Q: Which surface of the target does the binder cover? The target is a DUF4913 domain-containing protein from an unclassified Streptomyces, possibly just one domain of it.

Target sequence: MEGSAYAHSLRQLTLWTHHVLLPVYGREVTSAAPWCARWWEHPEAVALLHGLWLAWGDLTGPGSTMTGPANWHRDYLYNVLDHLRAPQGPFAGCKPNTHRPKESPTVAAVDPFGPVPPPA

Starting binder sequence: PNPELEALYRSYSRELARSKEFLFHHGLSLRRFEKLVEALMRFAREDLERVLAEDPGSREQFERLLRRLEEEAERAVREYARRLAQ

This is the structural model for those sequences.
Amino acid sequence: MEGSAYAHSLRQLTLWTHHVLLPVYGREVTSAAPWCARWWEHPEAVALLHGLWLAWGDLTGPGSTMTGPANWHRDYLYNVLDHLRAPQGPFAGCKPNTHRPKESPTVAAVDPFGPVPPPA
Amino acid sequence: PNPELEALYRSYSRELARSKEFLFHHGLSLRRFEKLVEALMRFAREDLERVLAEDPGSREQFERLLRRLEEEAERAVREYARRLAQ
């Protein structure tokens, strides 16, 4: 059930991204403004796009305030797109047909809450 | 009745309506909207079929909700085309 709920959420996000977001706001892909065709393989991109999609529903849908669409563009859309498409952002190094996974920072093996002092 | 089928139907019906208004407001072509509808219906059918496979006793509900969504999609495409012709 949990896997099914995640799959449904990702399907909806994909639908929105491919058929609403990119057709309206997509721009030419360059090394200075990259976009990965396999964006769903970048967890940071998924998190940002998911939040953007939820905010879209809240701020531009029926029942939103008259300023909702402007707030969505200013506060969410452009910030998310600027981050995603930054030369050093989540899609850095990806090409139109080549996904390049990003490495996480190394985490120290030491438990910061473990025993101190060291061995006697 | 299976509440997951009802929830899936409502989710896709809501997305269809919101996306239709957004795309129309931004001047996207009928062909763009038709592509959205095609993808939406494919995803919706797949999700509803998965739930039906897990709960075969829900077949009547599945068929009713899928038919309703198909009718909504067809109506949405006709309305989009009509509004563009104005």

A: It covers a mostly helical surface. Target S4, H8, R11 and Q12 form a polar end, while L15, H19, V20, P23, V24, Y25, W53 and W56 form a largely nonpolar and aromatic stretch. The 86-residue minibinder meets it with its first two helices and the loop between them. All structures here are computed, and each effect on binding comes from a calculated interface score rather than an experiment.

Q: Each change is made on the binder and compared with the parent sequence, the best design so far. What does F22I, in helix 1, do?

A: It ranks far worse. F22 rests against target V20, Y25 and W56, whereas the isoleucine variant has no reliably modelled pose. A shorter, branched side chain probably cannot fill the space that the flat ring occupies.

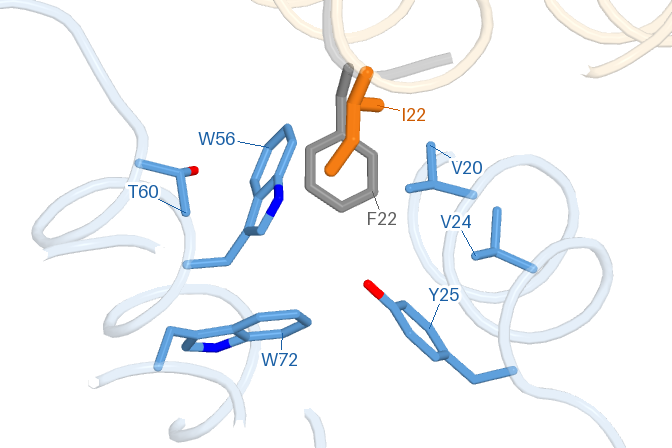
Binder change F22I near target V20, Y25 and W56, with the old side chain gray, the new one orange and target residues blue. Only one of the repeated predictions is pictured each time, with dashes for its possible hydrogen bonds; the text follows the consensus of the predictions, so the two can differ.

Q: What about L28F, in the connecting loop?

A: It is predicted to weaken binding greatly. Leucine touches target V24. Phenylalanine reaches P23 as well, but binder H26 loses its own contact with V24, so the ring may crowd its neighbor.

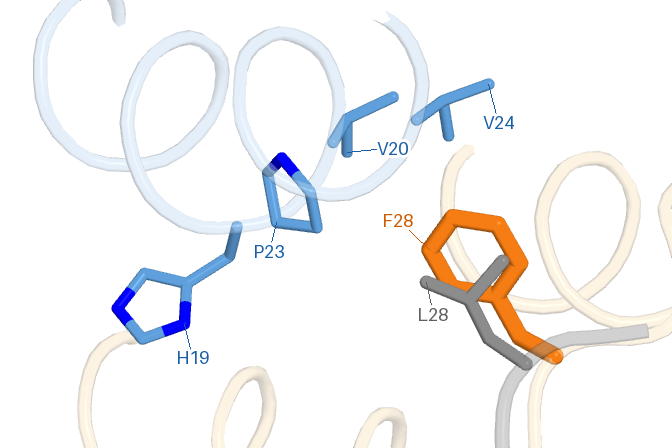
L28F beside target P23 and V24.

Q: And L36D, in helix 2?

A: It is inferior by the score. Both side chains lie against target H19, but aspartate brings a charge near nonpolar L15 and V20, which is probably unfavorable. Elsewhere, binder E15 no longer rests against target W53.

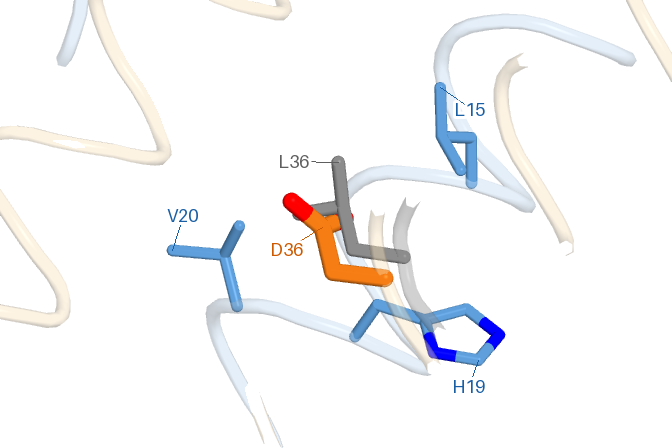
L36D with target L15, H19 and V20.

Q: How does F43L, further along that helix, fare?

A: It ranks about the same. Phenylalanine covers target R11 and L15, and leucine keeps only R11. Binder L28 picks up target P23, which may offset the loss. The starting design remains the parent sequence.

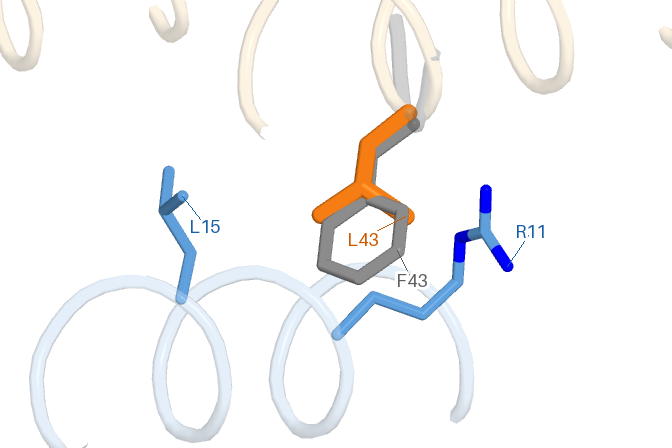
F43L next to target R11 and L15.

Q: What happens with L28Q+L36M?

A: The pair is predicted to strengthen binding and becomes the parent sequence. Q28 adds target P23 to the existing V24 contact, and M36 extends from H19 to L15, although binder E15 loses its packing against W53. Flexible, unbranched side chains may settle more easily on this surface, but neither change can be credited alone.

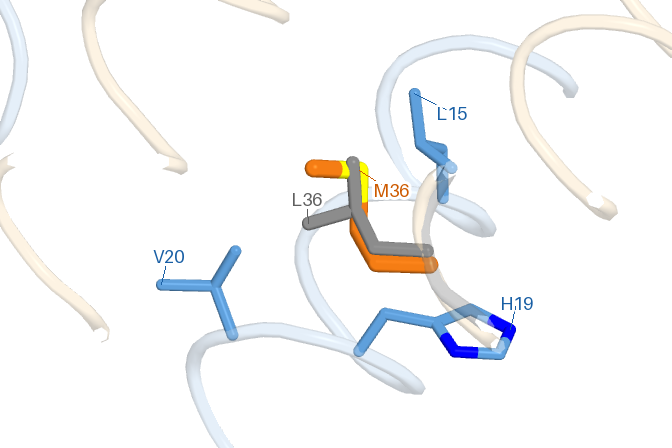
L36M with target L15, H19 and V20.

Q: What does F22I+F43H do on that background?

A: It ranks far worse. In the parent sequence, F22 meets target V20, Y25 and W56, and F43 meets R11, T14 and L15. The variant has no dependable pose. F22I has the same effect alone, so this says little about histidine at 43.

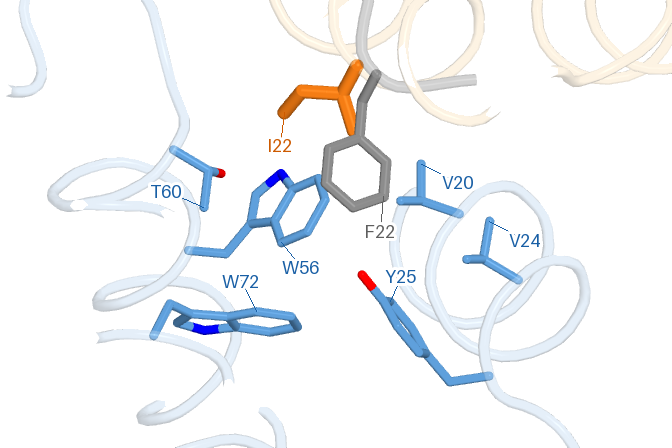
F22I among target V20, Y25 and W56.

Q: How about R50Y, in helix 2?

A: It is superior by the score and is carried forward. Arginine hydrogen-bonds to target S4 but puts a positive charge close to target R11. Tyrosine lies against S4 with no charge, and the relief from repulsion plausibly outweighs the lost hydrogen bond.

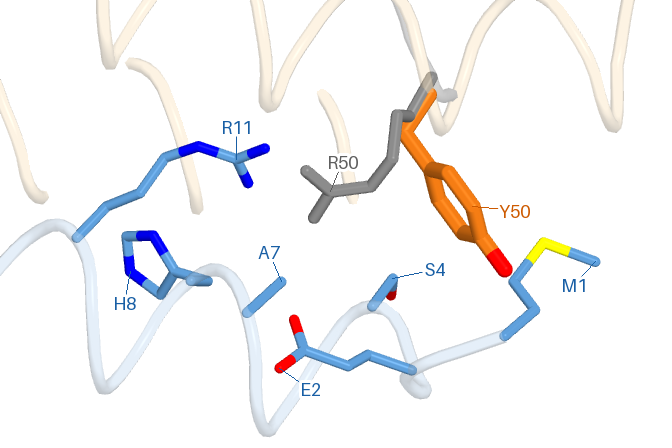
R50Y near target S4 and R11.

Q: And S58A, in the loop after helix 2?

A: The ranking is essentially unchanged. Neither serine nor alanine makes lasting contact with the target, and the parent sequence keeps S58.

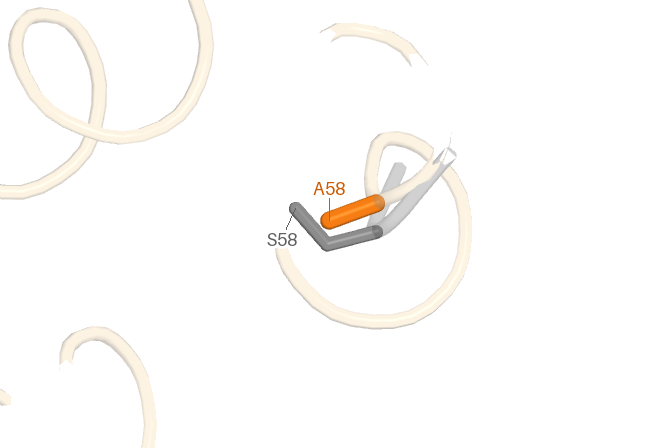
S58A, with no target residue close enough to draw.

Q: What comes of R32Y+Y50M?

A: Together they are predicted to diminish binding sharply. Y32 adds target H19 to arginine's P23 contact, and M50 touches A7 as well as S4, but binder Q28 loses P23. The new ring may displace the loop, or methionine may substitute poorly for tyrosine; the trial cannot separate these possibilities.

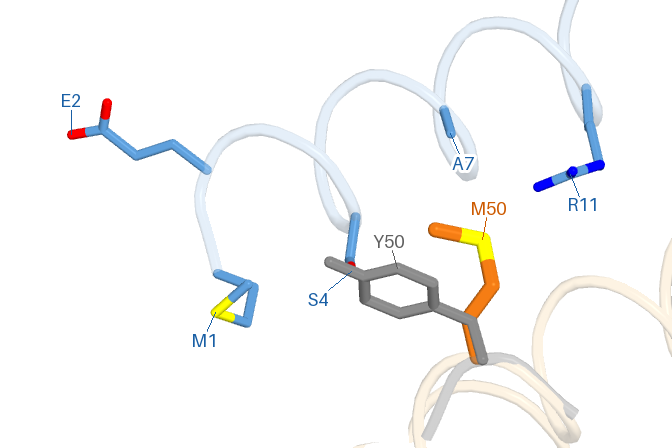
Y50M near target S4, A7 and R11.

Q: What about R18Q+F43L+Y50A?

A: The combination ranks worse. In helix 1, R18 lies on target W56 and P62. Glutamine trades P62 for G57 and G61 and hydrogen-bonds to T60 and the W56 backbone. Binder F22 also gains target W72, and binder L23 gains V20.

On helix 2, however, L43 gives up target T14 and L15, A50 no longer reaches S4, and M36 loses L15. Those losses may outweigh the gains, though no single change is isolated.

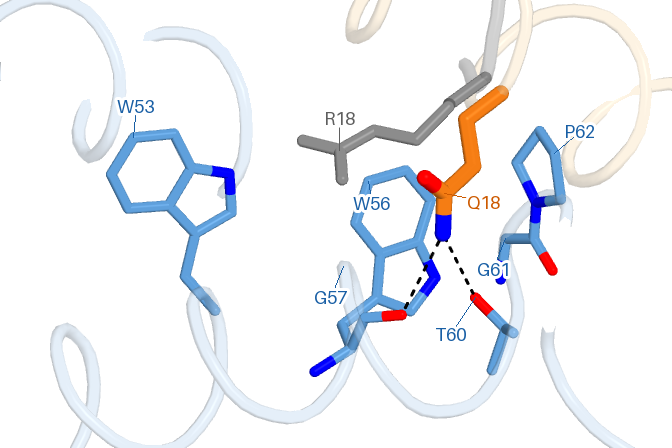
R18Q with target W56, G57, T60, G61 and P62.

Q: How does F22A+A39L+L40F turn out?

A: It is far inferior by the score, with no trustworthy pose. Alanine removes the ring that meets target V20, Y25 and W56, while larger residues replace A39 against H19 and L40 against L15. Losing the ring fits the F22I result, but crowding on helix 2 could also contribute.

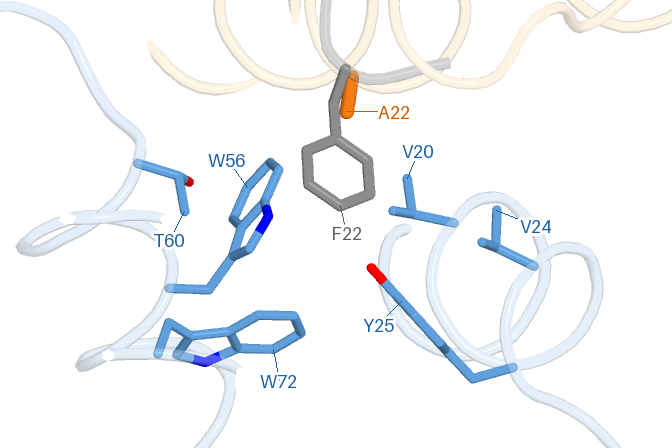
F22A near target V20, Y25 and W56.

Q: What does Y80F, in helix 3, do?

A: Predicted binding stays about level. Neither ring steadily touches the target, so removing the hydroxyl has little to act on at the interface. Y80 stays.

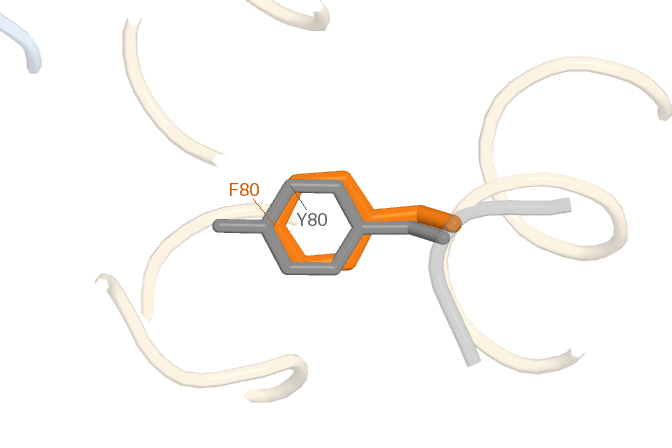
Y80F, with no target residue near enough to show.

Q: And L48M, in helix 2?

A: It ranks on a par with the parent sequence and is not kept. Although this helix meets the target, position 48 makes no steady contact with either hydrophobic side chain.

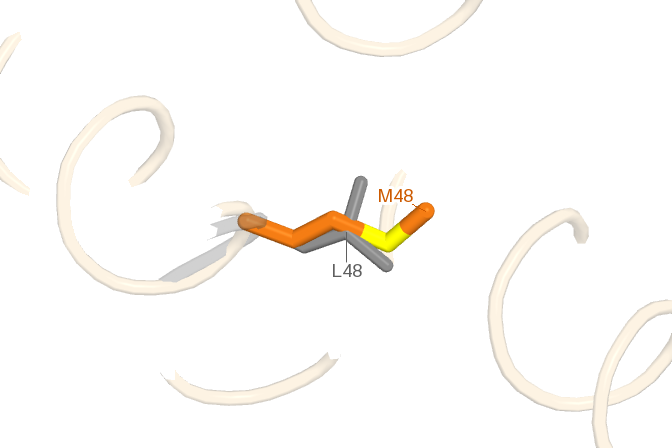
L48M, with no target residue within drawing range.

Q: What is the result of H25S+R32N+F43Y?

A: This set is predicted to boost binding and becomes the parent sequence. Position 25, in helix 1, has no regular target contact before or after, and N32 gives up arginine's contact with target P23. Y43 covers R11, T14 and L15 just as phenylalanine does. Its hydroxyl may suit the partly polar surroundings, but the contacts do not explain the gain or show which change supplies it.

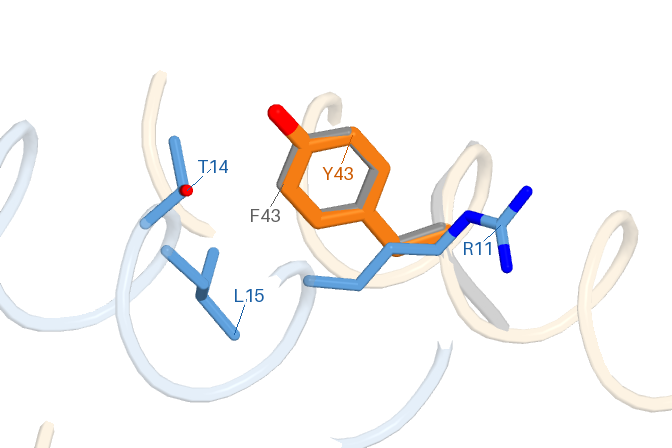
F43Y against target R11, T14 and L15.

Q: How does S11Y+E15Q, in helix 1, compare?

A: It ranks far worse. Binder S11 hydrogen-bonds to target Q12, and binder E15 both rests on W53 and hydrogen-bonds to it. Y11 instead lies against Q12 and W53, while Q15 only grazes target L15, W16 and W56. Binder Y12 loses Q12, though E46 gains packing against target R11. The bulky ring may intrude on a close polar fit, but the amide at 15 could matter too.

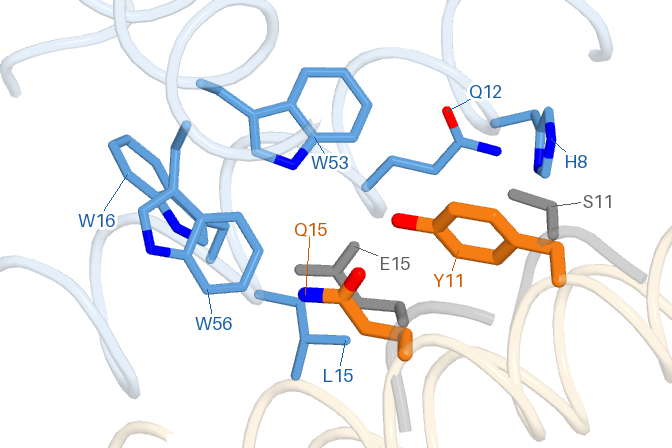
S11Y+E15Q near target H8, Q12, W53 and W56.

Q: What about E15D+Q28H?

A: Binding is predicted to weaken greatly. Aspartate keeps the charge but is shorter, and it hydrogen-bonds to target Q12 instead of W53. H28 retains glutamine's contacts with P23 and V24, while binder F22 loses Y25. Lost reach at 15 is one plausible cause. A ring at 28 is another, given the L28F result.

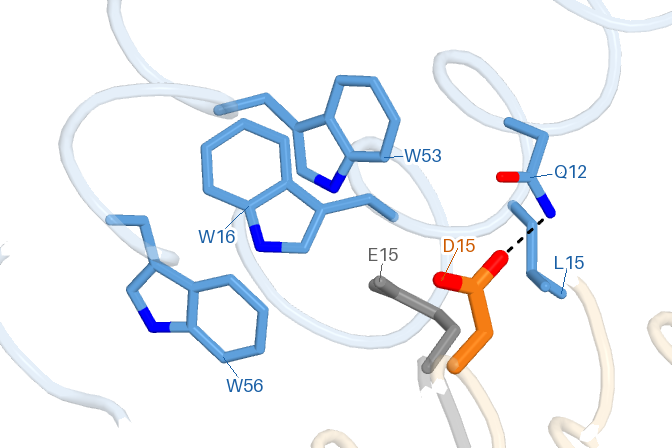
E15D with target Q12, W53 and W56.

Q: And S11R+A39V+D47I?

A: It is much inferior by the score. Arginine at binder position 11 loses serine's hydrogen bond to target Q12 and only brushes H8 and Q12. V39 adds target L15 to its H19 contact. I47 touches target A7, H8 and R11, but cannot make aspartate's hydrogen bond to H8 or salt bridge to R11.

The binder also shifts, with E15 leaving target W53 and Y43 leaving T14. The lost polar links probably help to position it, although three simultaneous changes leave the cause uncertain.

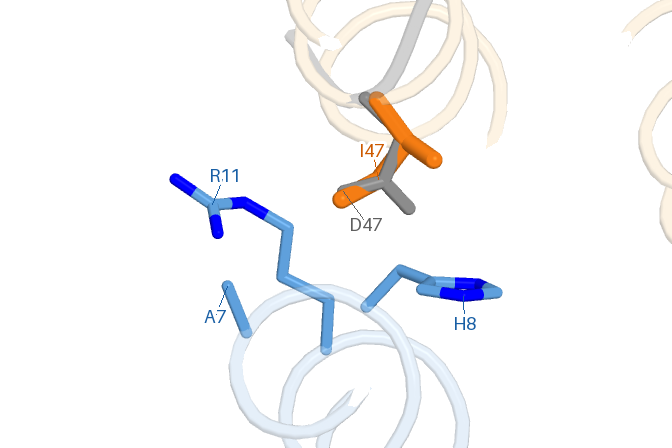
D47I beside target A7, H8 and R11.

Q: What does F22Y do?

A: It ranks about equal, so F22 stays. Tyrosine keeps target V20 and W56, adds T60, and hydrogen-bonds to Y25 in place of packing against it. Binder E15 loses its hydrogen bond to W53, perhaps cancelling any gain. Compared with isoleucine, this suggests that the aromatic ring is what matters here.

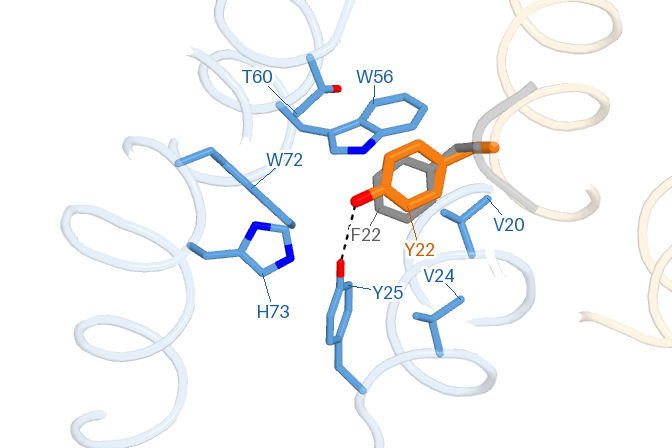
F22Y among target V20, Y25, W56 and T60.

Q: Which design is best overall?

A: The one carrying H25S+L28Q+R32N+L36M+F43Y+R50Y. It ranks far better than the starting design, and its interface is predicted with confidence.

Final binder sequence: PNPELEALYRSYSRELARSKEFLFSHGQSLRNFEKMVEALMRYAREDLEYVLAEDPGSREQFERLLRRLEEEAERAVREYARRLAQ

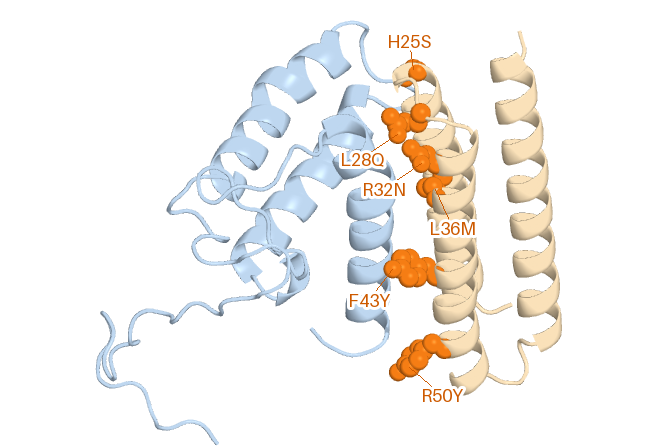
The final complex, with the target pale blue, the binder pale orange and side chains that differ from the start as orange spheres.

Q: What does this target want from a binder?

A: The predictions favor an aromatic ring at binder position 22, either phenylalanine or tyrosine, against target V20, Y25 and W56. Around target L15 and H19, they favor uncharged packing from M36, A39, L40 and Y43, although leucine at 43 is tolerated in the starting design. Flexible Q28 lies over target P23 and V24 in the best design.

For polar contacts, they favor keeping small S11 by target Q12, long E15 reaching W53, and acidic E46 and D47 by target R11, with D47 also bonding to H8. The evidence for 11, 15 and 47 comes from combined changes, and 46 is never varied. At 50, neutral tyrosine is preferred to arginine.

The predictions argue against removing the ring at 22, placing a ring at 28, putting aspartate at 36, or bringing positive charge near target R11. Conservative changes at 48, 58 and 80, which do not steadily touch the target, make little difference, and extra contacts are no guarantee of improvement when neighboring ones are lost.